An arginine stands out on this binding site, a long, positively charged side chain on a largely hydrophobic, helical surface. It belongs to the anti-sigma factor antagonist of Krasilnikovia cinnamomea, the target of a 120-residue nanobody. All structures and binding changes here are computed predictions, not measurements.

Target: MPDVCPPLHVDVRRTASVTTVVIAGEVDQVTSAEMSKAVAGVLQEDRNSHVVLDLGNVTFLDSSGIRALVICRGDAEQLGIRLEIRPVHDRVRRVLHVCGLEDLFHLPAA

Starting nanobody: QVQLQESGGGLVQPGGSLRLSCAASGSIKFILNMGWYRQTPGNQRELVATIDFDGGTNYADSLKGRFTISRENAENTVYLQMNSLKPEDTAIYYCKYDGILKNYYVADYWGQGTQVTVSS

Here is the predicted structure of the unmutated complex.
Amino acid sequence: MPDVCPPLHVDVRRTASVTTVVIAGEVDQVTSAEMSKAVAGVLQEDRNSHVVLDLGNVTFLDSSGIRALVICRGDAEQLGIRLEIRPVHDRVRRVLHVCGLEDLFHLPAA
Amino acid sequence: QVQLQESGGGLVQPGGSLRLSCAASGSIKFILNMGWYRQTPGNQRELVATIDFDGGTNYADSLKGRFTISRENAENTVYLQMNSLKPEDTAIYYCKYDGILKNYYVADYWGQGTQVTVSS
């Protein structure tokens, strides 16, 4: 993790058919804009019509984070890009379940 | 679209109590946050209290201990219990919704406001 107290790390991994944006850390009021900006940049620049948000190392997600994820999905939809979330920490899955957003992000059955 | 139905405002003597309520209805997929703000003439709206979907609360520092926000999830309703009211609490109190609509866009909405007047 970076030493300059950013609570969020973003890494982009590409194959020929899928781009994966790996998010690690906490997504909250402080960090959610950074996540949204990084994802928007990937959506704008990438050639793939299938993007995966890997939230497996996201340890915290509050209302700001949920809002940011929904915005990311809206951005992808406008560009004709399928945005999925995989894999998820059990806490993140529970939050998405409570919000009724599992299908929106194509989460696999638990 | 979301409608906010506010109630509970009115005239009260110093030291008294009021309970405001705000019910959200309409094209709601999920409520992320709801809260209360207040405004006096010539000033910007200021935070009073908010409550997140998971029960986390946030209060303006000056009001902590006198005001309590709570929610009733089954009816998409939030309440503001205001105790030990002072003349400086006189204001229009606005409910705010922040959430996800059934079309999966995020949106916020404000209520029309309810007057709280604290005077002898």

Numbering is sequential along each chain, without an antibody scheme. The arginine, target R67, initially forms a salt bridge with binder D98, while binder D52 hydrogen-bonds to target S63. The nanobody's packing comes from F30 and L32 in CDR1, F53 in CDR2, and I100, Y104 and V106 in CDR3. Each mutant is made from the running best, at first the starting nanobody.

## Mutant 1: L32N

The L32N mutant is predicted to bind far less avidly than the running best. Binder L32 rests against target S63, I66 and R67, whereas the mutant has no reliable binding pose. Asparagine is similar in size but polar, so lost hydrophobic packing is a likely cause. Leucine stays.

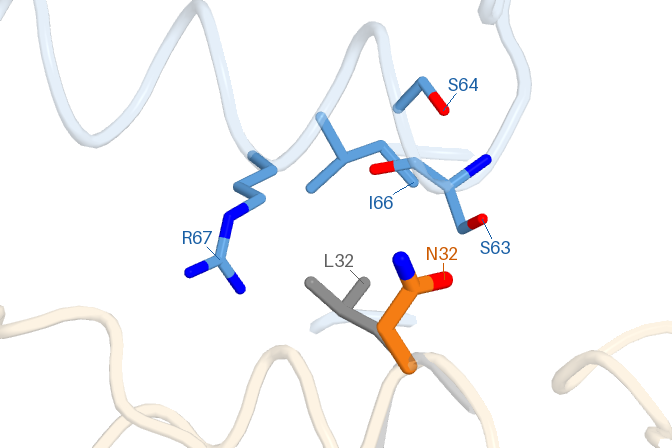
L32N overlaid on the earlier pose, with the old side chain gray, the new one orange, and target S63, I66 and R67 blue. Dashes in these pictures mark polar contacts in a single prediction; the description keeps to bonds found in a majority of the models.

## Mutant 2: K29H

As a result of K29H, predicted affinity increases greatly. This CDR1 lysine only grazes target C99 and G100. Histidine hydrogen-bonds to the backbone of both and packs against G100, although binder F53 loses contact with target V95. A compact ring probably presents its polar atoms more steadily than a flexible lysine can. This mutant becomes the running best.

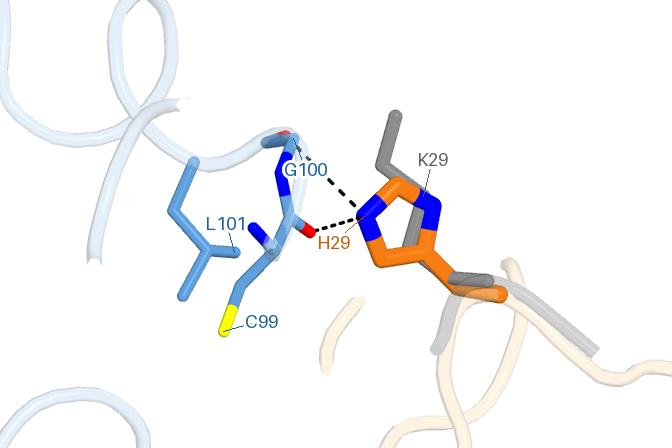
K29H beside target C99, G100 and L101.

## Mutant 3: L32N with H29 present

On the new background, L32N seems to diminish modelled affinity sharply. Leucine's packing against target S63, I66 and R67 again gives way to an uncertain pose. The histidine apparently cannot compensate, and L32N is dropped.

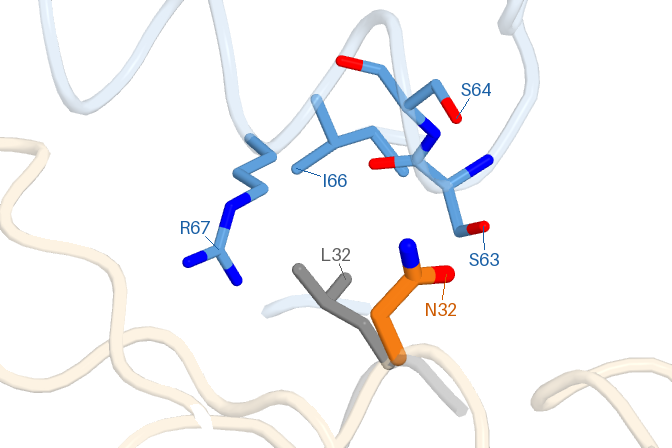
L32N overlaid on the earlier pose, near target S63, I66 and R67.

## Mutant 4: G99D

With G99D in CDR3, the nanobody is expected to bind much worse. Neither residue steadily touches the target, yet the pose shifts. Binder D108 gains a salt bridge with target R67, while binder H29 loses its hold on target C99 and G100. A second negative charge beside binder D98 may rearrange the loop. Glycine stays.

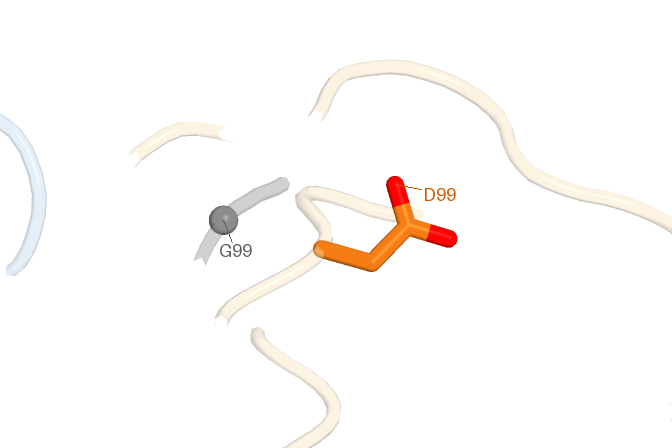
G99D, with no target residue close enough to draw.

## Mutant 5: L32S

There is reason to expect that L32S makes binding far weaker. No dependable pose emerges. Small, polar serine presumably cannot cover target I66 and the hydrocarbon stem of R67 as leucine does, so the running best stands.

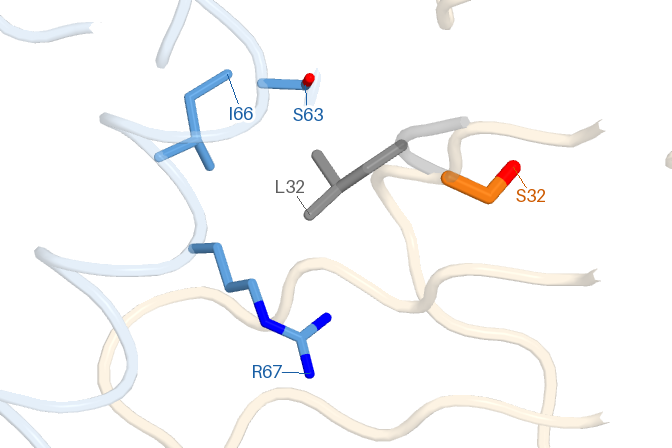
L32S overlaid on the earlier pose, near target S63, I66 and R67.

## Mutant 6: H29L, G56S, Y105R, V106A

This mutant should, by prediction, bind less avidly than the running best. Binder L29 lacks histidine's hydrogen bonds, and A106 still reaches target R67 but loses valine's contacts with V70 and I71. Binder position 56 makes no steady contact either way, and 105 remains marginal. Either loss could explain the decline, and nothing is kept.

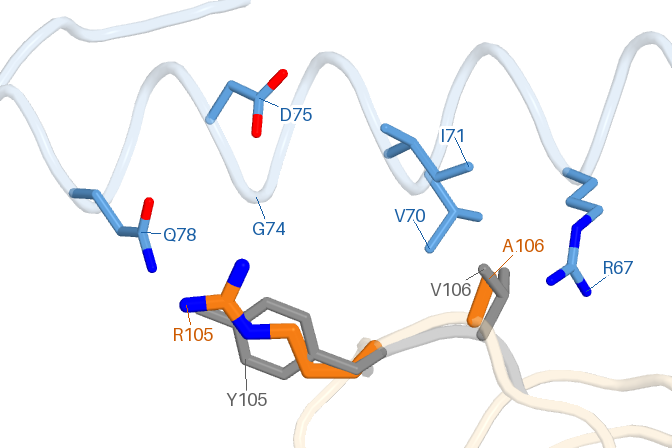
V106A and Y105R near target R67, V70, I71, G74 and Q78.

## Mutant 7: D98L, I100F, Y104E, A107T

With these substitutions, computed affinity decreases steeply, and the pose is unresolved. D98L removes the charge that pairs with target R67, I100F enlarges a side chain fitted against target V70 and L101, and Y104E puts charge where a ring met target L101 and L104. Binder A107 has little contact to lose. Blame cannot be apportioned, and all are discarded.

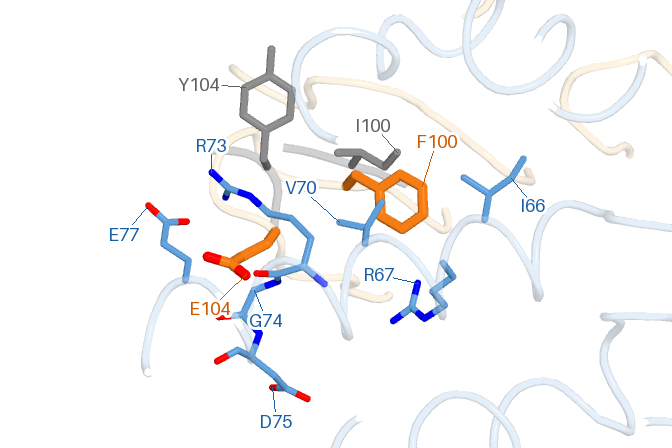
I100F and Y104E overlaid on the earlier pose, near target I66, R67, V70 and R73.

## Mutant 8: L32T, D52Y, D98G, Y105R

This set seems to diminish predicted affinity severely, leaving no trustworthy pose. Besides changing peripheral Y105, it replaces the binder's packing leucine and the aspartates that engage target S63 and R67, perhaps removing too much support at once. None is retained.

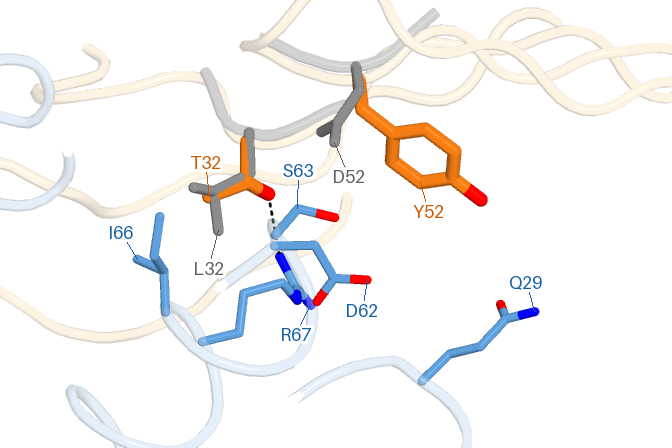
L32T and D52Y near target D62, S63, I66 and R67.

## Mutant 9: F30D, L32I, F53L, Y105M

With these in place, the nanobody is predicted to bind far worse and cannot be positioned reliably. Binder F30 normally covers target V98 and C99, a nonpolar patch unlikely to welcome aspartate. L32I and F53L may also spoil the fit around target I66, while Y105M alters only a glancing contact. The running best stands.

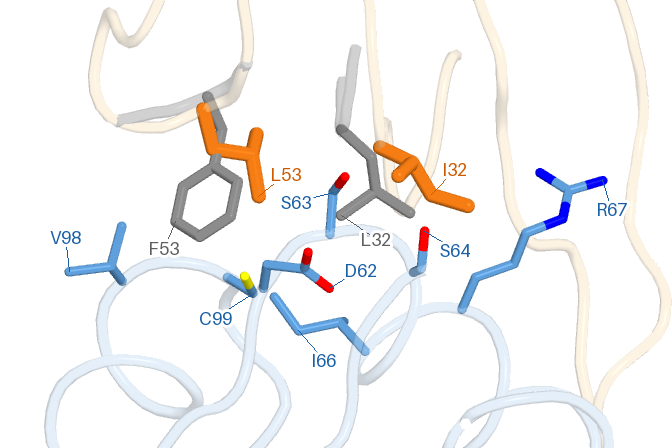
L32I and F53L overlaid on the earlier pose, near target S63, I66 and R67.

## Mutant 10: F30L, G99L, I100L, Y105P

This combination is expected to make binding much weaker. The pose is too uncertain to show why. Leucine may fit poorly where binder F30 meets target V98 and C99, or where binder I100 meets target V70 and L101. G99L and Y105P could also reshape CDR3. All are dropped.

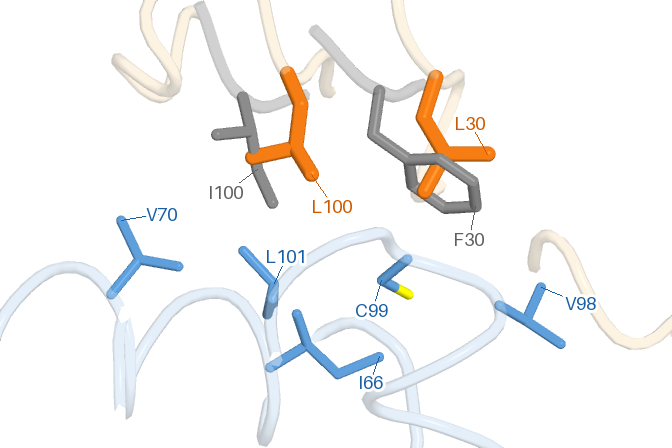
I100L and F30L near target V70, V98, C99 and L101.

## Mutant 11: H29Q, D98S, Y104F, Y105L

As modelled, this mutant should bind far less avidly than the running best. Binder Q29 and L105 make no steady contact, L32 leaves target S63, and binder S98 offers target R67 a hydrogen bond in place of a salt bridge. Binder F104 preserves the ring's packing, while D108 and F53 pick up target R67 and V95, respectively. Losing histidine's backbone bonds plausibly contributes, and nothing carries forward.

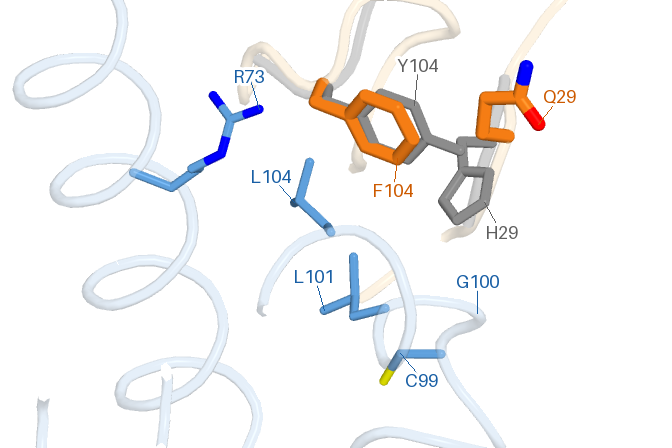
Y104F and H29Q near target C99, G100, L101 and L104.

## Mutant 12: L32I, D98W, G99W, Y104V

As a result of these substitutions, predicted affinity falls sharply, with no convincing pose. Adjacent tryptophans remove the binder's salt bridge and may crowd CDR3. Valine may fall short of target L101 and L104, and isoleucine changes the shape facing target I66. The set is discarded.

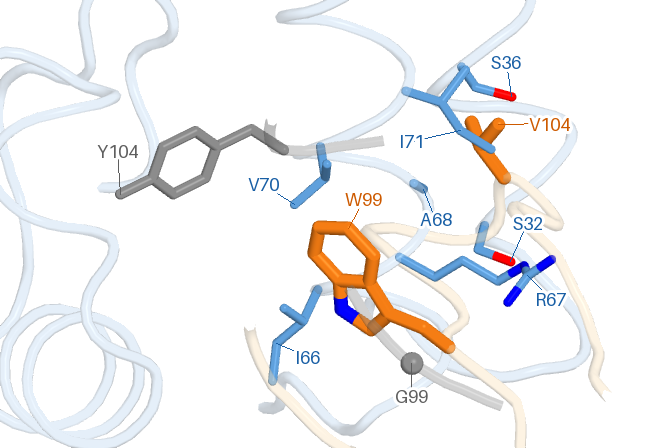
Y104V and G99W overlaid on the earlier pose, near target R67, V70 and I71.

## Mutant 13: N33D, G99V, Y104W, Y105V

Together, these seem to enhance modelled affinity. Binder N33 has no steady contact, but D33 hydrogen-bonds to target S63, which loses binder D52 and L32 as partners. Binder W104 sets a larger ring against target L101 and L104, and binder F53 regains target V95. Neither new valine makes steady contact, and binder D98 loses its salt bridge. The new hydrogen bond and broader ring may help, though neither is tested alone. All four substitutions enter the running best.

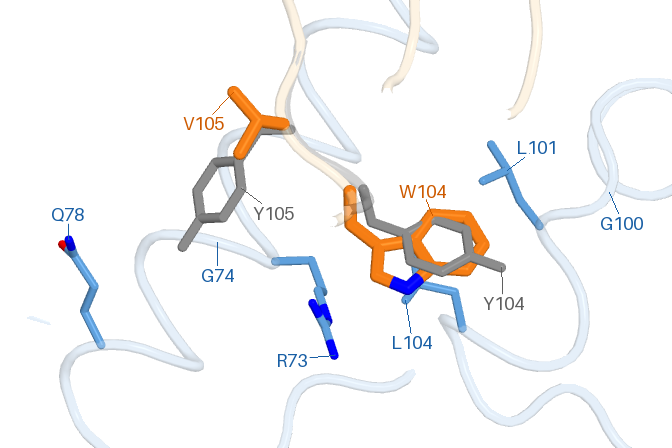
Y104W and Y105V near target R73, G74, L101 and L104.

## Mutant 14: H29V, D33Q, W104I, V106W

With this set, the nanobody is expected to bind far worse, and its placement is unclear. V29 cannot form histidine's side-chain hydrogen bonds, Q33 changes the partner of target S63, and binder I104 loses the ring. Tryptophan may also overfill valine's place against target R67, V70 and I71. None is kept.

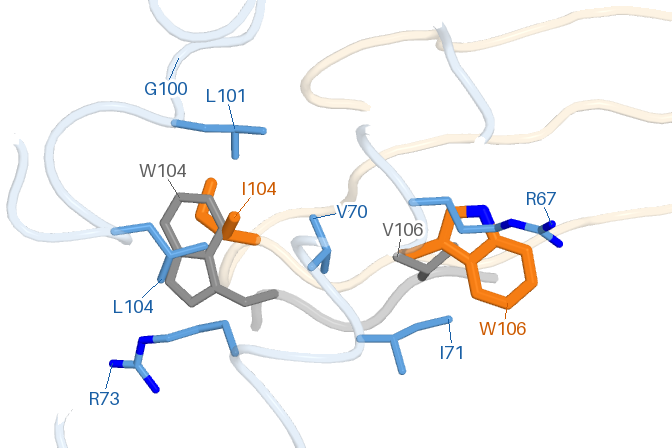
W104I and V106W near target R67, V70, I71, L101 and L104.

## Mutant 15: F30L, L32D, D33A, F53L

There is reason to expect far weaker binding from these substitutions, which yield no credible pose. They remove two aromatic rings and the side chain bonded to target S63, and introduce charge where leucine meets target I66. Any could contribute, and the running best is unchanged.

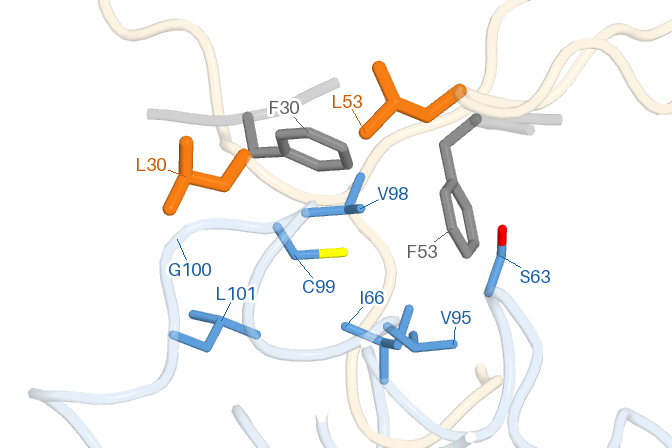
F53L and F30L overlaid on the earlier pose, near target I66, V95, V98 and C99.

## Mutant 16: H29F, D33N, W104Y, V106P

This mutant is predicted to bind much less avidly than the running best. The pose shifts, and the hydrogen bonds from binder positions 29 and 33 disappear. Binder P106 keeps only target R67, and binder I100 loses target L101, although binder L32 regains target S63. Binder Y104 makes no steady contact, probably because of the shift, since tyrosine packs there in earlier designs. The set is dropped.

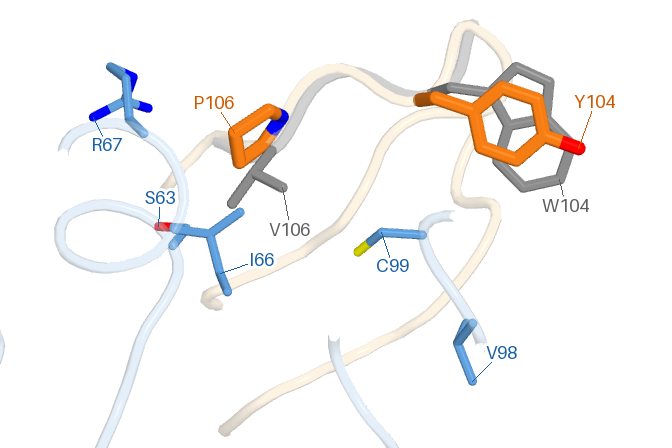
W104Y and V106P near target S63, I66 and R67, with the old binder overlaid on the new pose.

## The resulting design

Mutant 13 is the overall best and is predicted to bind far better than the starting nanobody. It carries K29H, N33D, G99V, Y104W and Y105V.

Final nanobody: QVQLQESGGGLVQPGGSLRLSCAASGSIHFILDMGWYRQTPGNQRELVATIDFDGGTNYADSLKGRFTISRENAENTVYLQMNSLKPEDTAIYYCKYDVILKNWVVADYWGQGTQVTVSS

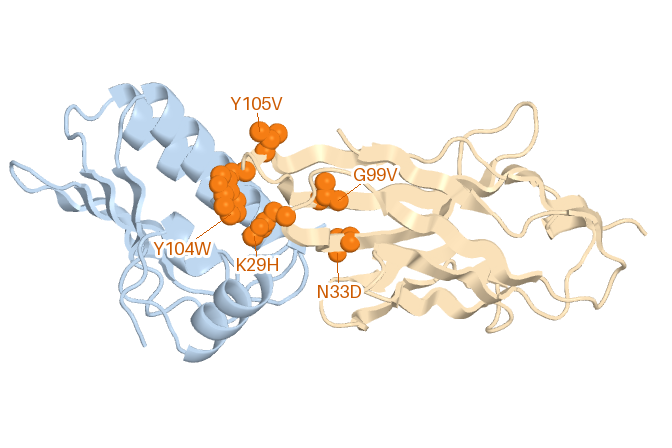
The final complex, with the target pale blue, the binder pale orange and the substituted side chains as orange spheres.

The predictions favor hydrophobic packing supported by well-placed hydrogen bonds. Binder F30 and F53 supply rings for target V98 and C99, and for target S63, I66 and V95, respectively. Binder L32, I100 and V106 lay aliphatic side chains across target I66, R67, V70, I71 and L101, while an aromatic residue at binder 104 covers target L101 and L104.

Among polar contacts, the predictions most clearly favor binder H29, bonded to the backbone of target C99 and G100. Binder D33 provides a partner for target S63, though its benefit, like that of W104, is seen only in combination. The best design packs against target R67 without a salt bridge. The predictions argue directly against small polar residues at binder 32 and aspartate at 99. Less directly, they disfavor replacing H29, removing the rings at 30, 53 or 104, or resizing V106.